# Exploring minibinder variants against an Lrp/AsnC regulator

The target was an archaeal Lrp/AsnC family transcriptional regulator.

Target sequence: MPTAFVLVNTEPANEETVLKAVSQIEGVVEAYILYGVYDILIKVETESMEKLKETVIWQIRRIKGVVSTLTLIVAEGKP

Starting binder sequence: HRRDSLKLILRLLRETVKELVKAGKSIRVSAIADVPPNPGPLDDPEKIEEMEGVVESDDADDLLARLKKLLKKLSKFSAKVRGLPYKDKFSDNQ

Co-folded model of the target and the binder:
């Protein structure tokens, strides 16, 4: 199952609002508030690589208060 | 809360890749930083600055070590695009 980890920076004081929003997205299985350079860590698991990229690129990045993302897409090299 | 984000990321990644590496599979991780120029929206792909890197390994420890270096590079890129000073995210006192 395609898996991604998304590190998110949010606008100040928007961390909890963004956390609530990402938790409602299909494919988001875990989400954490962080301290430091990034504000939120999101684990995403989907049925396909296309759905994974759609979730990360179009749903997470569109949330009001999201400033930037750094996405780690985990894939198998060889079967 | 002063949780070390790198420590949490590496823990979750190790758990995710551990089963696959045990099965003799190589693991590929694509890291993509997507940063709108200030004050651009993040949902306009023509206005987003992007940097990508890839690491591939059949050893979980090697993968995570190389990924740590890649994350540092991409975080510097993101700070530069946003016009912010980069702070070493991986610095701690432990």
């Amino acid at each position: 199952m395609p898996t991604a980890f998304v590190l998110v920076n949010t606008e100040p004081a928007n961390e909890e609002t963004v956390l609530k929003a990402v938790s409602q997205i299909e494919g988001v299985v875990e989400a954490y508030i962080l301290y430091g350079v990034y504000d939120i860590l999101i684990k995403v698991e989907t049925e396909s690589m296309e759905k994974l990229k759609e979730t990360v690129i179009w749903q997470i990045r569109r949330i009001k208060g999201v400033v930037s993302t750094l996405t780690l897409i985990v894939a198998e090299g060889k079967p | 809360h002063r949780r070390d984000s790198l420590k949490l990321i590496l823990r979750l990644l190790r758990e995710t890749v551990k089963e696959l590496v045990k099965a003799g599979k190589s693991i590929r991780v694509s890291a993509i930083a997507d940063v709108p120029p200030n004050p651009g929206p993040l949902d306009d792909p023509e206005k987003i600055e992007e940097m990508e890197g890839v690491v591939e390994s059949d050893d979980a420890d090697d993968l995570l070590a190389r990924l740590k270096k890649l994350l540092k590079k991409l975080s510097k890129f993101s700070a530069k695009v946003r016009g912010l000073p980069y702070k070493d995210k991986f610095s701690d006192n432990q």

All structures and binding effects here were computed, not measured.

## L42F

Predicted binding of the target improved after L42F. In a binder loop, leucine had rested against target R61 and S68. The larger phenylalanine kept both and also reached V66, V67 and T69, so broader coverage probably helped. This became the working design.

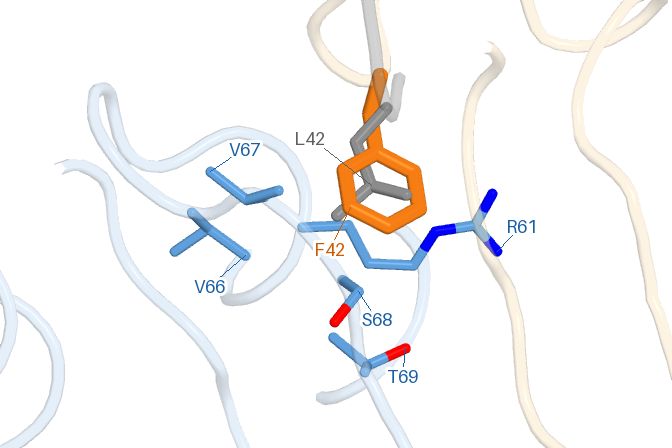
L42F beside target R61 and V66 through T69, with the old side chain gray, the new one orange and target residues blue. Each close-up shows one of several predicted models, with close polar atoms joined by dashes; the discussion ignores those that don't recur across predictions.

## D4Y, V17F, F42L and K89E

I'd call D4Y, V17F, F42L and K89E together a predicted winner. Binder loop residue D4 had only grazed target Y35, whereas tyrosine lay against Y32 and made backbone hydrogen bonds with I33 and Y35.

Two previously unengaged binder positions joined in: F17, in the first helix, met target V74, while loop residue E89 touched target G36 and V37, hydrogen-bonding to the latter's backbone. Restoring leucine at position 42 narrowed its reach to target R61 and V67. No single replacement could take the credit, and all four were carried forward.

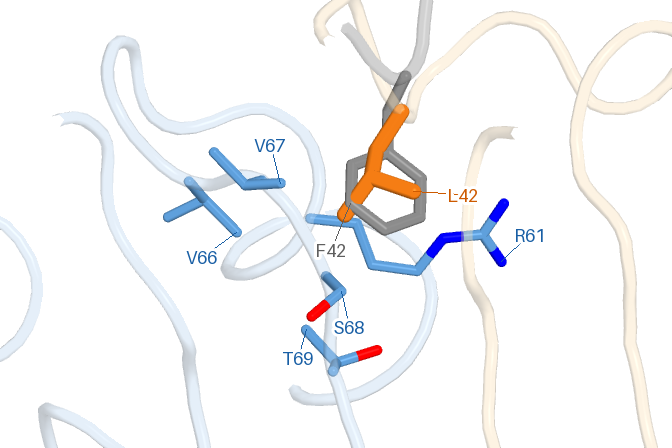
F42L with target R61, V66, V67, S68 and T69.

## L74F

Modelled binding after L74F was about the same. Both residues, in the binder's second helix, contacted target L70. A hydrogen bond formed from the new residue's backbone to target Y38, but binder S75 lost its own bond to Y38, perhaps an even trade. The working design kept leucine.

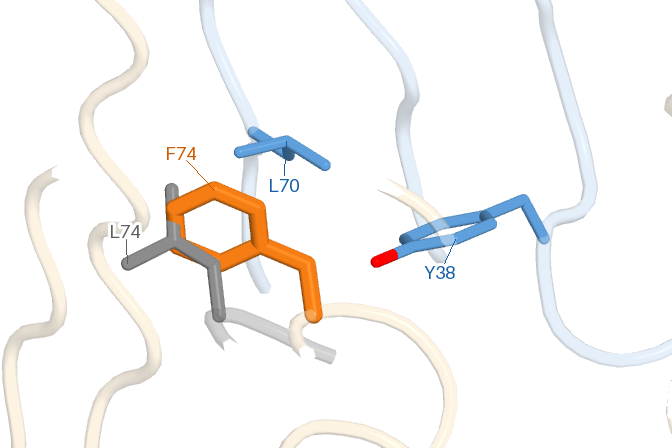
L74F near target Y38 and L70.

## L8I

Honestly, the L8I mutant looked like a wash in the predictions. Leucine in the binder's first helix had touched target Y32 and L41, while isoleucine retained only Y32. That L41 contact seemed dispensable, but the replacement was not adopted.

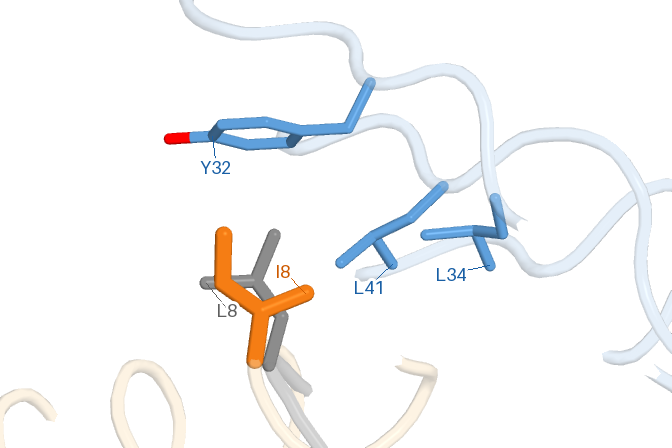
L8I alongside target Y32, L34 and L41.

## I9L

Computed binding of the target improved after I9L. Isoleucine in the binder's first helix already sat against target F5, L7 and L41, and leucine added L72. Leucine is the same size but branches farther from the backbone, a shape that apparently suited this hydrophobic patch. It joined the working design.

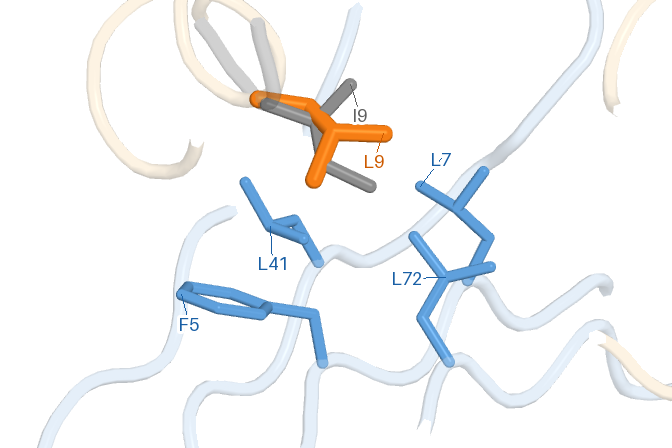
I9L among target F5, L7, L41 and L72.

## L67Y and L71F

I'd call L67Y with L71F a predicted loser, by a wide margin. In the binder's second helix, position 67 still met target L72, while position 71 kept target L70 but traded L72 for L7 and Y38. Binder L9 also lost target L72. Despite new contacts elsewhere, two aromatic rings may have been too bulky here. Both leucines stayed.

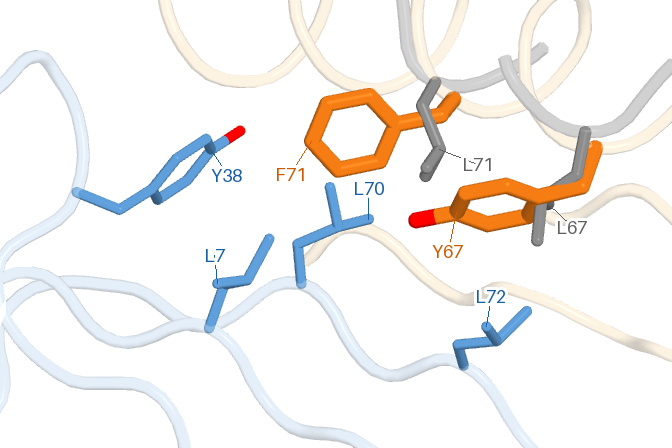
L67Y and L71F with target L7, Y38, L70 and L72.

## R3D

Predicted binding after R3D was weaker. Arginine in the binder's opening loop had leaned on target I33, but aspartate only brushed I33 and Y35. The short acidic side chain probably could not replace the packing of arginine's long stem, so the working design was unchanged.

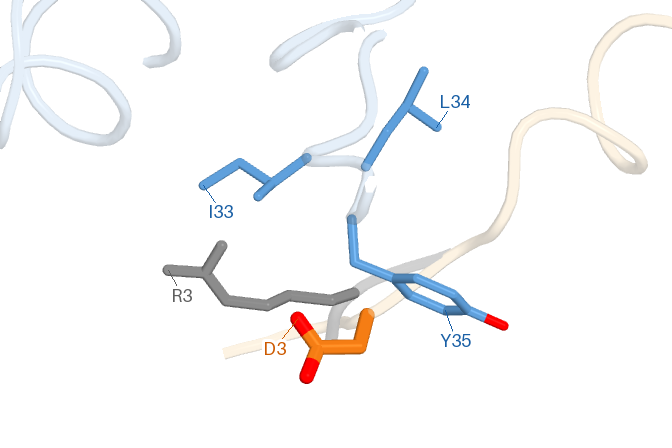
R3D next to target I33, L34 and Y35.

## I32V and F90M

Honestly, the I32V and F90M mutant looked like a wash for modelled binding. Position 32, in the binder's first strand, kept its backbone hydrogen bond with target T71, as either strand-friendly residue could. Binder loop residue F90 had contacted target Y38, but methionine found no lasting partner. New contacts, including binder S75 against Y38, may have compensated. Neither replacement was kept.

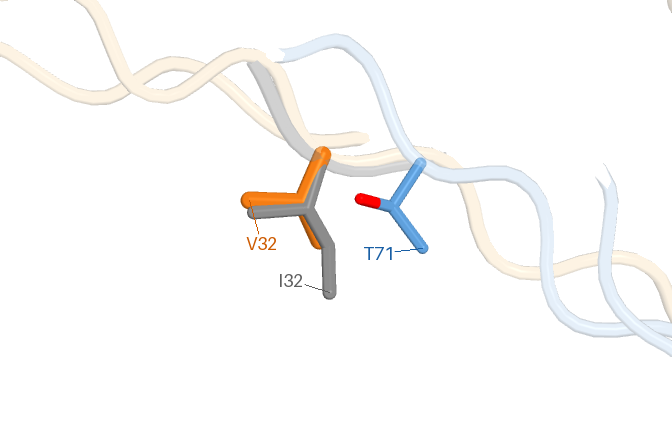
I32V opposite target T71.

## L12T and L20F

Predicted binding of the target deteriorated after L12T and L20F, both in the binder's first helix. Position 12 still touched target F5, and position 20 went from skimming target V74 to resting on it. The contacts did not explain the decline, though small, polar threonine may be a poorer partner for an aromatic ring. The pair was dropped.

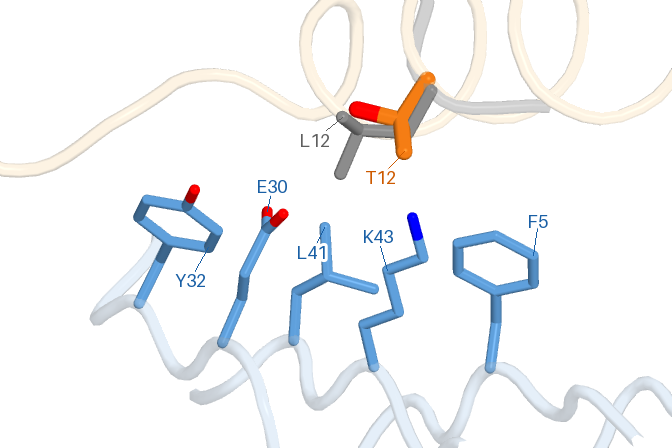
L12T with target F5, E30, Y32, L41 and K43.

## Y4W and V29M

I'd call Y4W with V29M a heavy loser for computed binding. Tryptophan preserved the binder loop's contact with target Y32 and its backbone bonds to I33 and Y35. In the first strand, methionine pressed against target L72 and V74, which valine had hardly reached, while binder L13 lost target L72 and binder P36 lost target S68. Crowding was plausible, but neither replacement was tested alone. The working design stood.

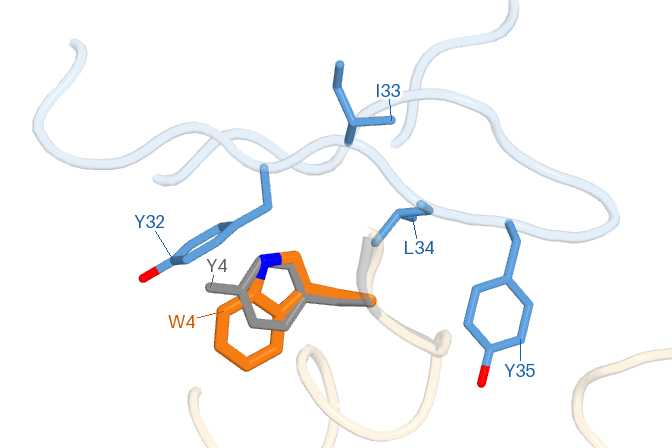
Y4W beside target Y32 through Y35.

## R3Y, L12Q, E89K and F90M

Modelled binding after R3Y, L12Q, E89K and F90M was far weaker. In the binder's loops, position 3 loosened its hold on target I33, position 89 lost target G36 and V37, and position 90 lost target Y38. Glutamine in the first helix kept target F5 and added hydrogen bonds to E30 and Y32, which did not rescue the design. F90M had appeared in a neutral pair, casting more suspicion on the other three. None was retained.

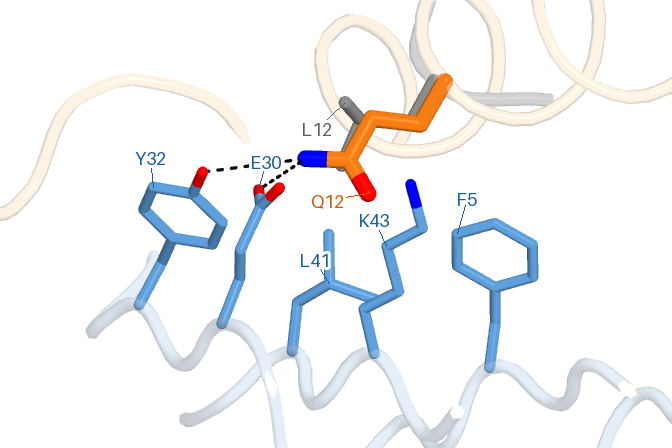
L12Q near target F5, E30, Y32, L41 and K43.

## P36N and E50R

Honestly, the P36N and E50R mutant looked like an improvement in the predictions. Proline in the binder's first strand had sat against target V67 and S68, whereas asparagine made a backbone hydrogen bond with V67. Proline lacks a backbone NH, so removing it may have extended the strand pairing.

In the second strand, position 50 went from having no stable contact to placing a positive charge near target R61, hardly an obvious benefit. P36N seemed the likelier contributor, though it was not isolated. Both entered the working design.

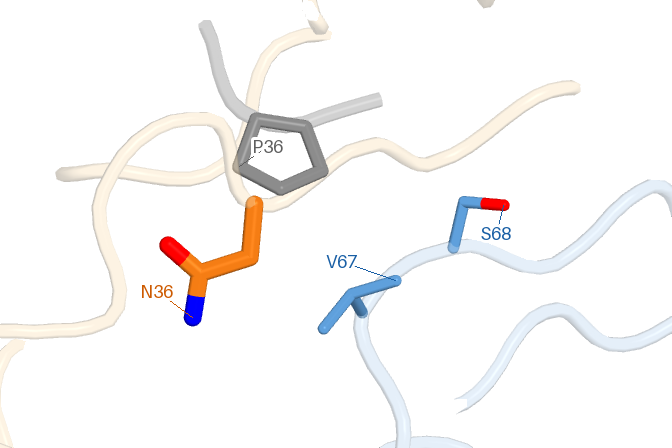
P36N with target V67 and S68.

## S30V

Predicted binding after S30V was essentially the same. Serine and valine in the binder's first strand made the same backbone hydrogen bond with target I73, suggesting that the side chain mattered little. Serine stayed.

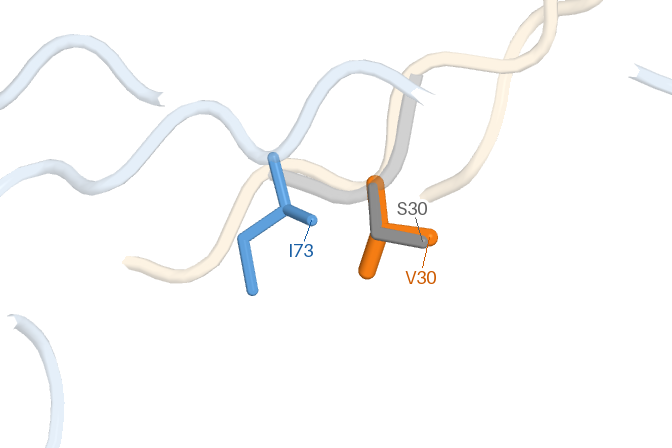
S30V across from target I73.

## A33R

Computed binding of the target deteriorated after A33R. Alanine in the binder's first strand had scarcely met target T69 and L70. Arginine reached L70 and hydrogen-bonded to target S68 and the T69 backbone. However, binder N36 and R82 lost their hydrogen bonds to target V67 and N9, respectively, and binder E89 lost target G36. Accommodating arginine apparently cost more than it offered, and it was set aside.

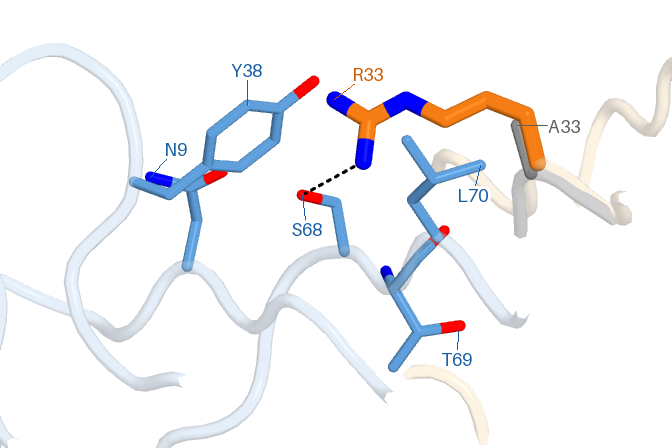
A33R amid target N9, Y38, S68, T69 and L70.

## A33I

I'd call A33I neutral for predicted binding. At the same strand position, isoleucine firmed up alanine's faint contact with target L70 without the losses seen with arginine. A compact hydrophobic group seemed tolerated but unnecessary, so the working design kept alanine.

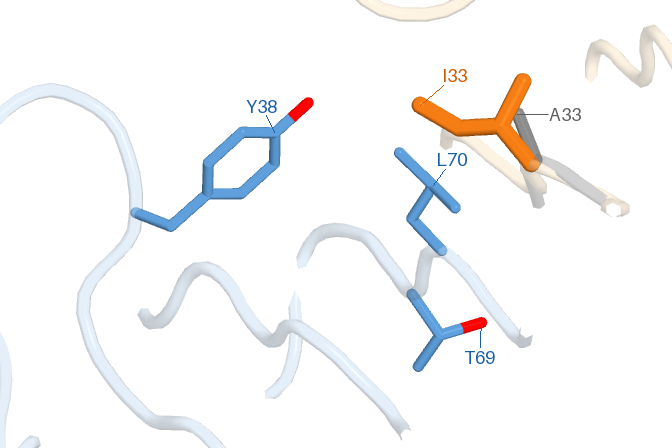
A33I beside target Y38, T69 and L70.

## Y4A, L9V, A31I and F90W

Honestly, the Y4A, L9V, A31I and F90W mutant looked like a step backward for modelled binding. Alanine kept the opening loop's backbone bonds but lost target Y32. Valine in the first helix held only target L41, giving up F5, L7 and L72. Isoleucine in the first strand gained target L70, while tryptophan in the final loop kept target L7 but lost Y38. Thinner hydrophobic packing was a likely cause, though the effects could not be separated. None was carried forward.

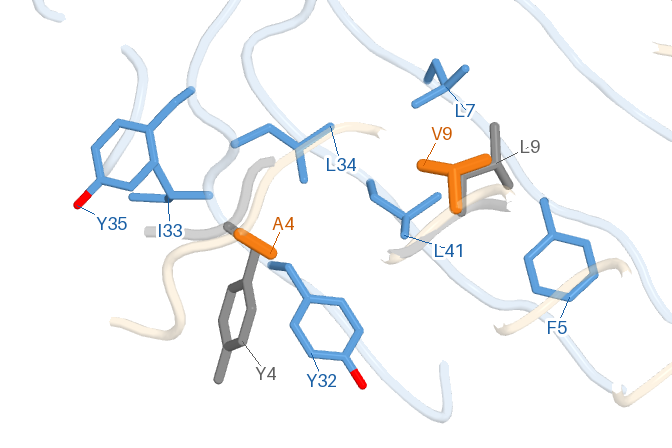
Y4A and L9V with target F5, L7, Y32 through Y35, and L41.

## What this target wants from a binder

The best design was the one completed by P36N and E50R, which also carried D4Y, I9L, V17F and K89E. Its predicted binding was far better than the starting binder's, and its interface was modelled with confidence.

Final binder sequence: HRRYSLKLLLRLLRETFKELVKAGKSIRVSAIADVNPNPGPLDDPEKIERMEGVVESDDADDLLARLKKLLKKLSKFSAKVRGLPYKDEFSDNQ

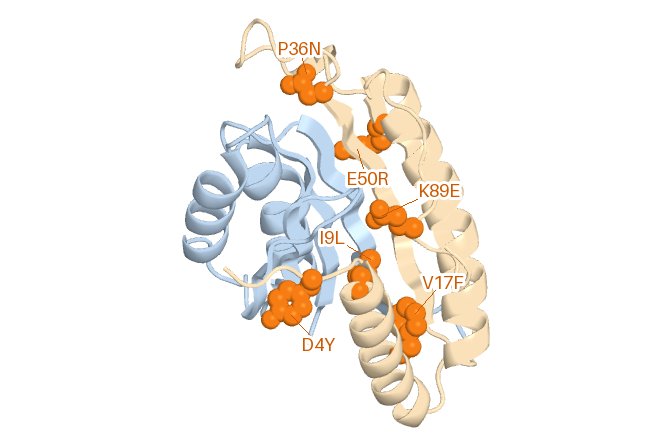
The final complex, with the target pale blue, the binder pale orange and side chains that differ from the start as orange spheres.

The predictions favored a binder strand paired with the target's backbone, with binder positions 28, 30, 32, 34 and 36 bonded to target A75, I73, T71, T69 and V67. Valine was tolerated at 30 and 32, while 36 appeared better without proline.

They also favored well-fitted hydrophobic side chains: binder leucines at 9 and 12 over target F5, leucines at 67 and 71 against target L72, and phenylalanine at 17 on target V74. In the binder's loops, the preferred set was arginine at 3 on target I33, tyrosine at 4 on target Y32 and glutamate at 89 by the target V37 backbone. Of these preferences, only those at 3 and 9 were tested alone.

The predictions argued against aspartate at binder position 3 and arginine at 33. Less certainly, they disfavored valine at 9, polar residues at 12, and paired increases in bulk at 67 and 71 or at 4 and 29. New contacts were generally a poor bargain when they displaced established packing or backbone hydrogen bonds.